A phenylalanine on a helix of the target, a class I SAM-dependent methyltransferase from Aeromonas, lay between an arginine–aspartate pair and a largely hydrophobic sheet. A 77-residue minibinder covered this site, with its helix 2 against the target helix and its helix 4 along the sheet. All structures and binding effects described here were computed, not measured.

Target sequence: MVAPRRLLDVGAGSGRDAAFLAGLNSGNNVVAVEPCHALSALGQHHTRTLAVTWVNDSMPALSHVIGPFDLILLSAVWMHLSLADRPLALARLGELLSPQGYLVLSLRFPVSEQEARERAMFPVSLEEVECLARKEGLTILHASALQQDVMACGELSWQSLILGGTHARLP

Starting binder, the first reference: MTIKEEFEELKKIVGISDEEMRKLIIEMLKYYKDFYGTYDIDNIDDFSKEELFELLENDEDLFQMGFTAIIMKKKKQ

Structure prediction before any mutation:
Amino acid sequence: MVAPRRLLDVGAGSGRDAAFLAGLNSGNNVVAVEPCHALSALGQHHTRTLAVTWVNDSMPALSHVIGPFDLILLSAVWMHLSLADRPLALARLGELLSPQGYLVLSLRFPVSEQEARERAMFPVSLEEVECLARKEGLTILHASALQQDVMACGELSWQSLILGGTHARLP
Amino acid sequence: MTIKEEFEELKKIVGISDEEMRKLIIEMLKYYKDFYGTYDIDNIDDFSKEELFELLENDEDLFQMGFTAIIMKKKKQ
Repeated sequence: MVAPRRLLDVGAGSGRDAAFLAGLNSGNNVVAVEPCHALSALGQHHTRTLAVTWVNDSMPALSHVIGPFDLILLSAVWMHLSLADRPLALARLGELLSPQGYLVLSLRFPVSEQEARERAMFPVSLEEVECLARKEGLTILHASALQQDVMACGELSWQSLILGGTHARLP
Repeated sequence: MTIKEEFEELKKIVGISDEEMRKLIIEMLKYYKDFYGTYDIDNIDDFSKEELFELLENDEDLFQMGFTAIIMKKKKQ
């Protein structure tokens, strides 16, 4: 019998990704973190027949989230963390990650300083993540090529990263 | 690397077939359509692997979730 997987969706919004993850395998149990009560309420309704548990919590502390997790997803979350919060966030995510777990996150690059202010984005870089991950005993297992965001009219670029802990390997 | 190359490499690492990967991506796209109604899926079951990659290429969220789904598939092999 396959052991249940615990998955964490940080910034789950109205539950789109959490629902998909919960439906992939019957043994998946998703913890969905969303600080906005209105979005969380929509998500709770949309996932009411799925193995999704909603927690009102936020980065960087995630103080009410109980690990470990086999997958942690940060979809469009990282660029909104301040430089000061990023080391704290990654340390906490490392604590929450199971030894063979994966942390999946995206880096989103603003086109201009004005856009960054308007969208509350802080500069990101692969080098920064590499440095922070090393301090927490995490390694970058995969970094996608830098991509253009066609849905944003090609103005933004992004990159997906997979990080792993002590015993994690890409399968 | 192109998106196609990224997924082809991951498929090999996980050890799933082309058909298994195609079905997984279709499952994801159908789920997202049901949530937002943003994709035409009337004949999506007939889409080739290449046609599916074209959809993923244009959407960061779809790319990331397709990638994640493949990684999570390993326990089903």

Trial 1 changed binder lysine 75, which touched target Arg5, to isoleucine. The variant was predicted to be about as good a binder as the reference and was not kept. Isoleucine also reached target Asp70, Leu71 and Tyr102, but losses elsewhere may have offset this packing.

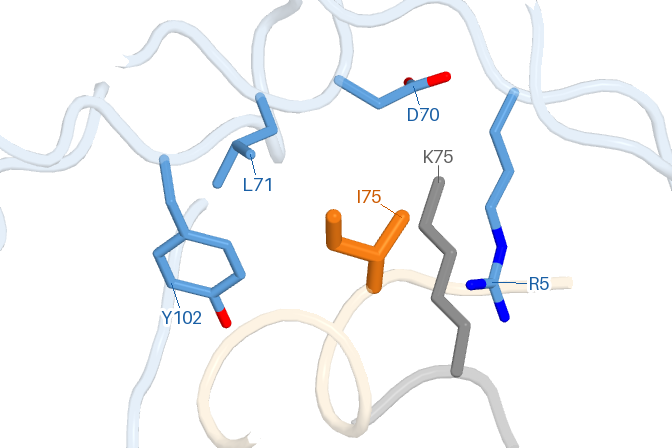
Lysine 75 (gray) to isoleucine (orange), with target Arg5, Asp70, Leu71 and Tyr102 (blue). Each close-up shows one of several predicted models, with close polar atoms joined by dashes; the text follows the consensus of the predictions, so the two can differ.

Trial 2 combined phenylalanine 35 to tyrosine with phenylalanine 67 to proline. The first had contacted target Arg16, the second target His142 and Ile162. According to the prediction, the pair made the binder far worse at holding the target. No reliable pose emerged. Proline, lacking a backbone amide hydrogen, probably disrupted helix 4, although neither mutation was tested alone.

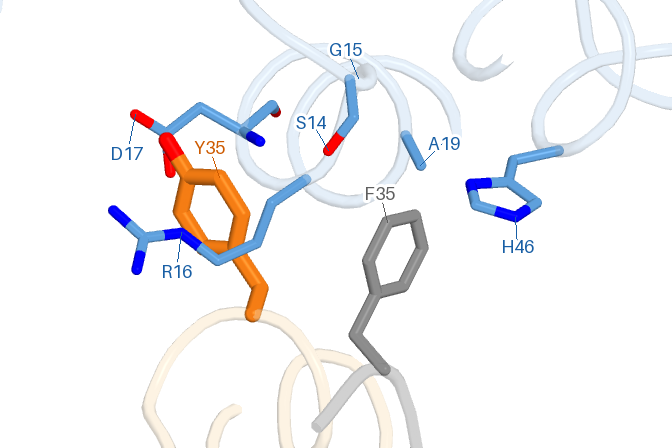
Phenylalanine 35 to tyrosine, overlaid on the earlier pose, near target Arg16, Ala19 and His46.

Trial 3 changed aspartate 59, a loop residue without lasting target contact, to glutamate. Following this mutation, the modelled complex showed essentially unchanged binding, and the reference stood. The longer acid likewise found no stable partner.

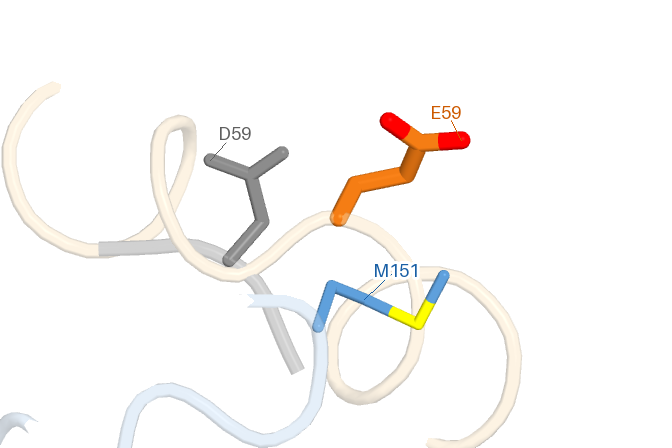
Aspartate 59 to glutamate, with target Met151.

Trial 4 evaluated aspartate 61 to serine, at a salt bridge with target Arg16. This binder was predicted to bind about as strongly as the reference, which was retained. Serine hydrogen-bonded to the same arginine, suggesting that a neutral polar group sufficed.

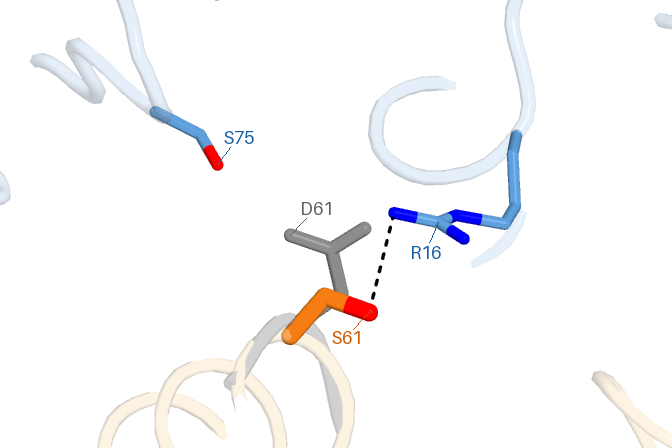
Aspartate 61 to serine, with target Arg16 and Ser75.

Trial 5 paired glutamate 6 to aspartate with lysine 75 to isoleucine. The glutamate had touched target Ser144 and hydrogen-bonded to His142 and the Ala145 backbone; the lysine lay against target Arg5. For this variant, predicted binding improved, and it became the reference. Aspartate kept the same partners, isoleucine repeated its broader packing, and the backbones of binder Leu56 and Glu57 gained hydrogen bonds to target Gln147. Since isoleucine alone had been neutral, the shorter acid probably contributed, alone or jointly, perhaps by drawing the binder closer.

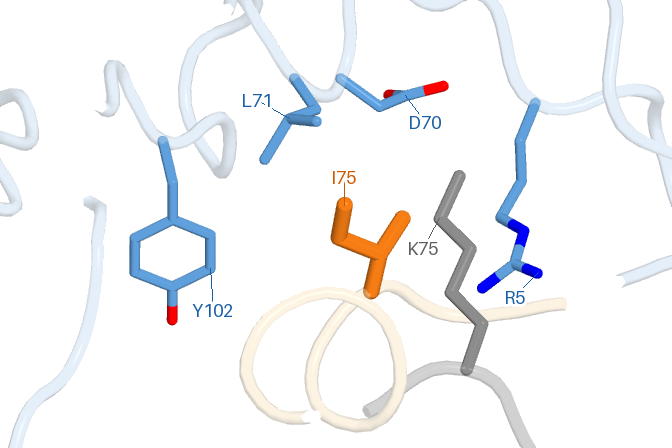
Lysine 75 to isoleucine, with target Arg5, Asp70, Leu71 and Tyr102.

Trial 6 changed glutamate 60, which rested on target Trp158, to asparagine. The variant showed improved computed binding and was carried forward. Asparagine kept that contact and added none, so the contacts did not explain the gain. Removing a charge near target Asp149 may have helped.

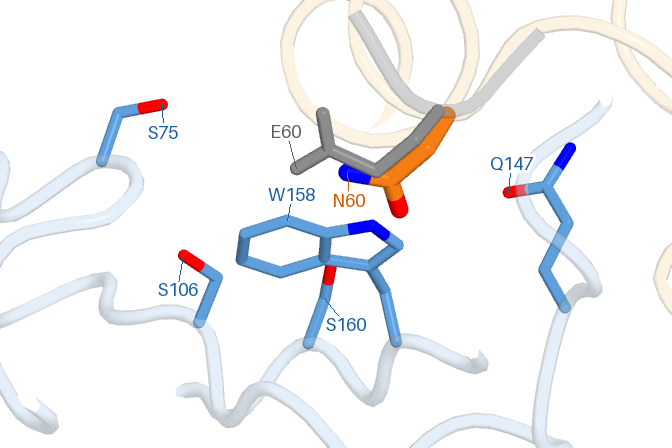
Glutamate 60 to asparagine, with target Ser106, Gln147 and Trp158.

Trial 7 changed methionine 65, nestled against target Asp17, Phe20 and Leu21, to leucine. The variant was predicted to be a worse binder than the reference. Leucine missed Leu21, and binder Tyr32 lost target Phe20. The branched side chain apparently lacked methionine's flexible reach.

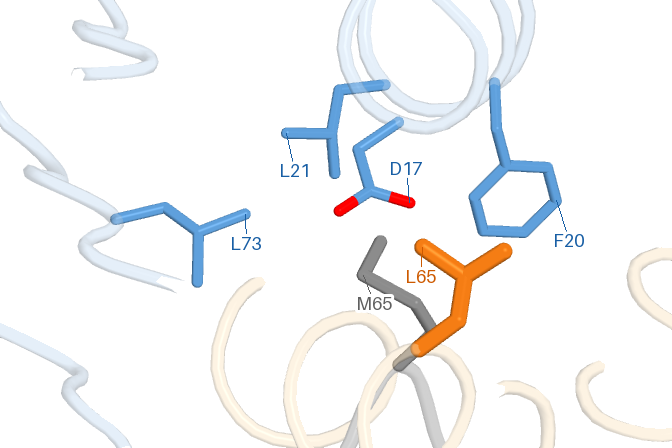
Methionine 65 to leucine, with target Asp17, Phe20 and Leu21.

Trial 8 combined methionine 28 to asparagine with asparagine 60 to leucine, at contacts with target Phe20 and Trp158, respectively. According to the prediction, the binder became far worse at holding the target and could not be placed reliably. A polar amide plausibly suited the Phe20 ring poorly, but the two effects could not be separated.

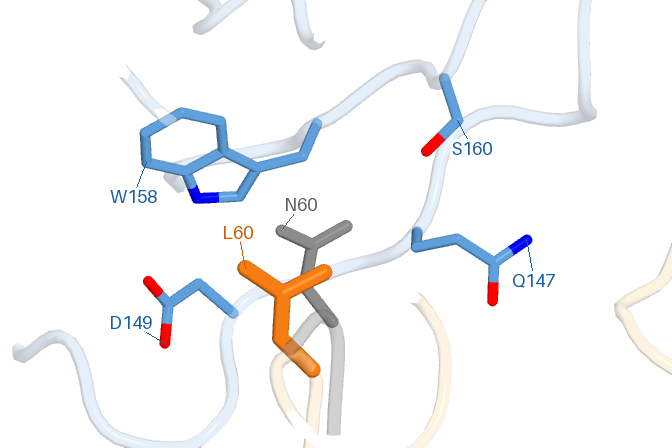
Asparagine 60 to leucine, with target Gln147, Asp149 and Trp158.

Trial 9 paired tyrosine 31 to phenylalanine with phenylalanine 67 to leucine. The tyrosine had touched target Ala19 and Phe20 and hydrogen-bonded to the Arg16 backbone; position 67 had met target His142, Ser160 and Ile162. Following these mutations, the modelled complex showed improved binding, and both entered the reference. Binder Phe31 kept the packing without the hydrogen bond. Binder Leu67 only grazed the sheet, while binder Leu10 now reached target His142 and Ile162. The smaller residue may have let helix 1 settle inward, though neither mutation could be credited alone.

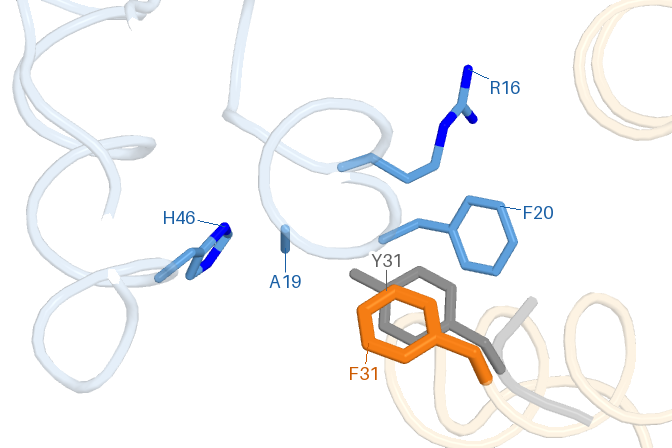
Tyrosine 31 to phenylalanine, with target Arg16, Ala19 and Phe20.

Trial 10 evaluated binder isoleucine 71 to valine, at a patch formed by target Tyr102, Ile162 and Leu170. This binder was expected to bind more weakly than the reference. Valine, one carbon smaller, no longer reached Leu170 and probably left the patch underfilled.

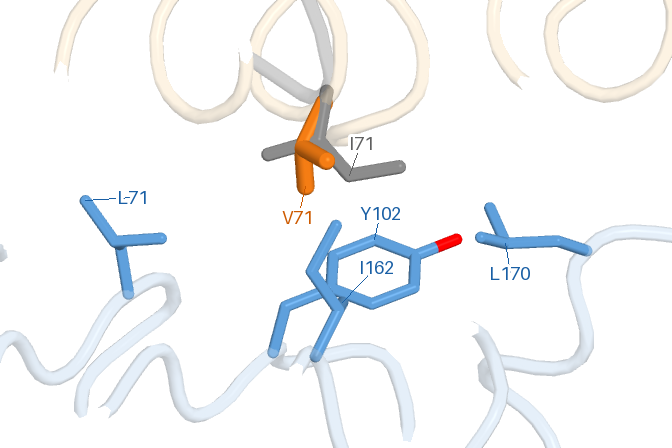
Isoleucine 71 to valine, with target Tyr102, Ile162 and Leu170.

Trial 11 combined asparagine 58 to glutamine with methionine 65 to leucine. The asparagine had touched target Val150, the methionine target Asp17, Phe20 and Leu21. For this variant, predicted binding deteriorated. Glutamine only brushed Val150, and leucine again missed Leu21, which may have been enough to explain the decline.

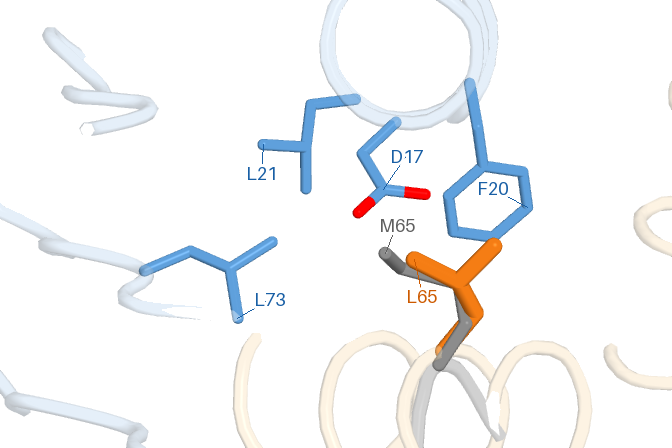
Methionine 65 to leucine, with target Phe20, Leu21 and Leu73.

Trial 12 changed glutamine 64 to histidine. The glutamine had touched target Val104 and hydrogen-bonded to Ser75, Ser160 and the Leu105 backbone. The variant showed roughly unchanged computed binding and was not adopted. Histidine kept both serine bonds and exchanged the backbone bond for wider packing, apparently an even trade.

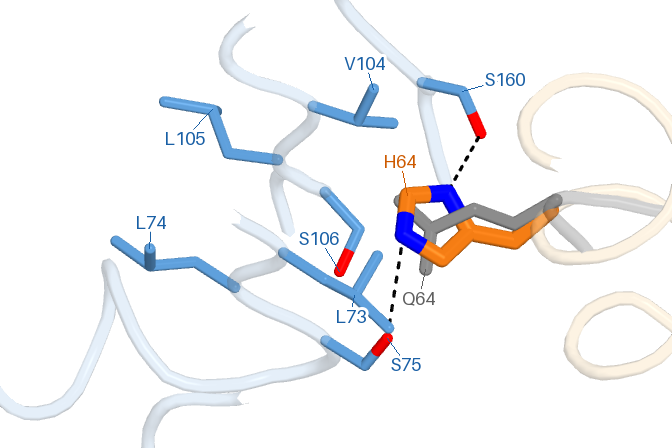
Glutamine 64 to histidine, with target Ser75, Leu105 and Ser160.

Trial 13 paired phenylalanine 35 to glutamate with asparagine 60 to glutamate. The former had contacted target Ala19 and His46, the latter target Gln147 and Trp158. The variant was predicted to be about as good a binder as the reference, which stood. Binder Glu35 met target Arg16, while Glu60 kept its position's partners but approached target Asp149. Favorable and unfavorable charge pairings may have cancelled.

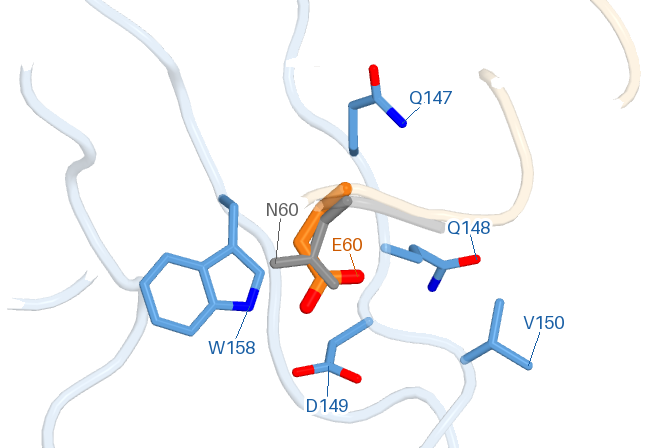
Asparagine 60 to glutamate, with target Gln147, Asp149 and Trp158.

Trial 14 combined isoleucine 3 to valine with glutamine 64 to histidine. The isoleucine had scarcely reached target Ala145, while the glutamine's partners included target Ser75 and Ser160. According to the prediction, the binder was no better or worse at holding the target, and neither mutation was kept. Valine remained peripheral, skimming target Gln147, and histidine again preserved the serine bonds.

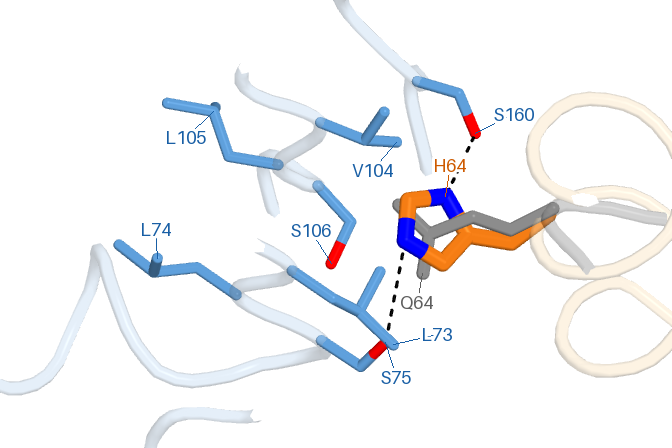
Glutamine 64 to histidine, with target Leu73, Ser75 and Ser160.

Trial 15 paired threonine 68 to tryptophan with isoleucine 71 to leucine. The threonine had rested on target Leu71, the isoleucine on target Tyr102, Ile162 and Leu170. Following these mutations, the modelled complex showed impaired binding. Tryptophan reached target Asp17, Phe20, Leu73 and Ser75, but binder Tyr32 lost its hydrogen bond to Asp17, and the new leucine missed Leu170. Crowding by the indole, the lost packing, or both could have been responsible.

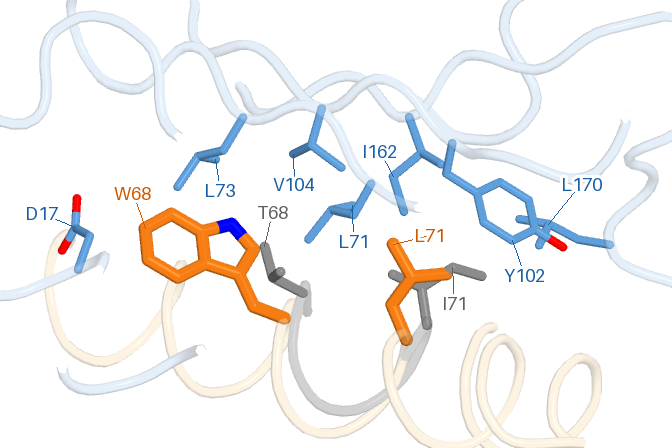
Threonine 68 to tryptophan and isoleucine 71 to leucine, with target Asp17, Leu73, Tyr102 and Leu170.

Trial 16 evaluated lysine 76 to asparagine, at a position with no persistent target contact. This binder was predicted to bind more strongly than the reference and replaced it. Asparagine touched target Asn25 and hydrogen-bonded to target Asn28, probably securing the end of helix 4.

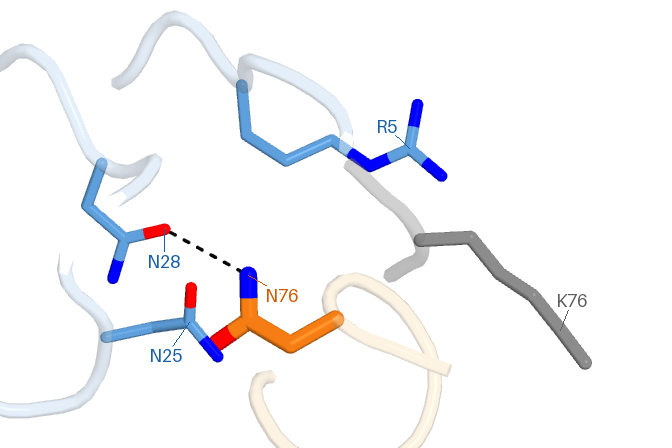
Lysine 76 to asparagine, with target Arg5, Asn25 and Asn28.

This last variant was the best overall, with a confidently modelled interface and far better predicted binding than the start. It carried Asp6, Phe31, Asn60, Leu67, Ile75 and Asn76.

Final binder: MTIKEDFEELKKIVGISDEEMRKLIIEMLKFYKDFYGTYDIDNIDDFSKEELFELLENDNDLFQMGLTAIIMKKINQ

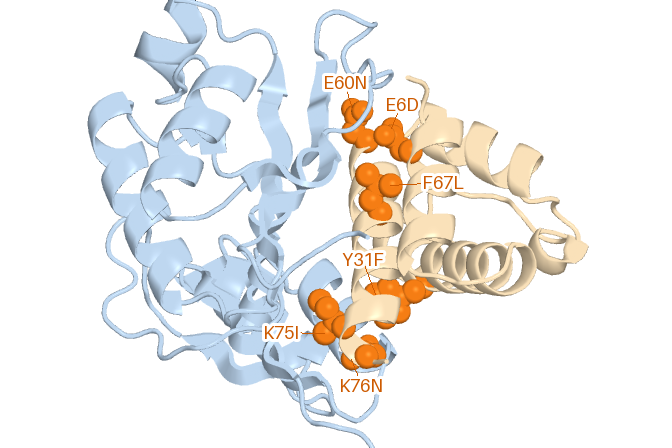
The final complex, with the target pale blue, the binder pale orange and the mutated side chains as orange spheres.

Overall, the predictions favored a binder whose helix 4 carried hydrophobic side chains of sufficient reach: methionine at 65 against the target helix, isoleucine at 71 extending to target Leu170, and isoleucine at 75 when accompanied by aspartate at 6. They favored neutral polar groups along the same helix, namely asparagine at 60 and 76, and glutamine or histidine at 64 to bond with target Ser75. On helix 2, binder Met28, Phe31 and Tyr32 surrounded target Phe20, with Tyr32 also bonding to target Asp17. Neither a salt bridge at 61 nor an aromatic ring at 67 appeared necessary. The predictions disfavored leucine at 65 and valine at 71 and, on evidence from paired mutations only, proline within helix 4, a polar residue at 28 with leucine at 60, and tryptophan at 68 with leucine at 71.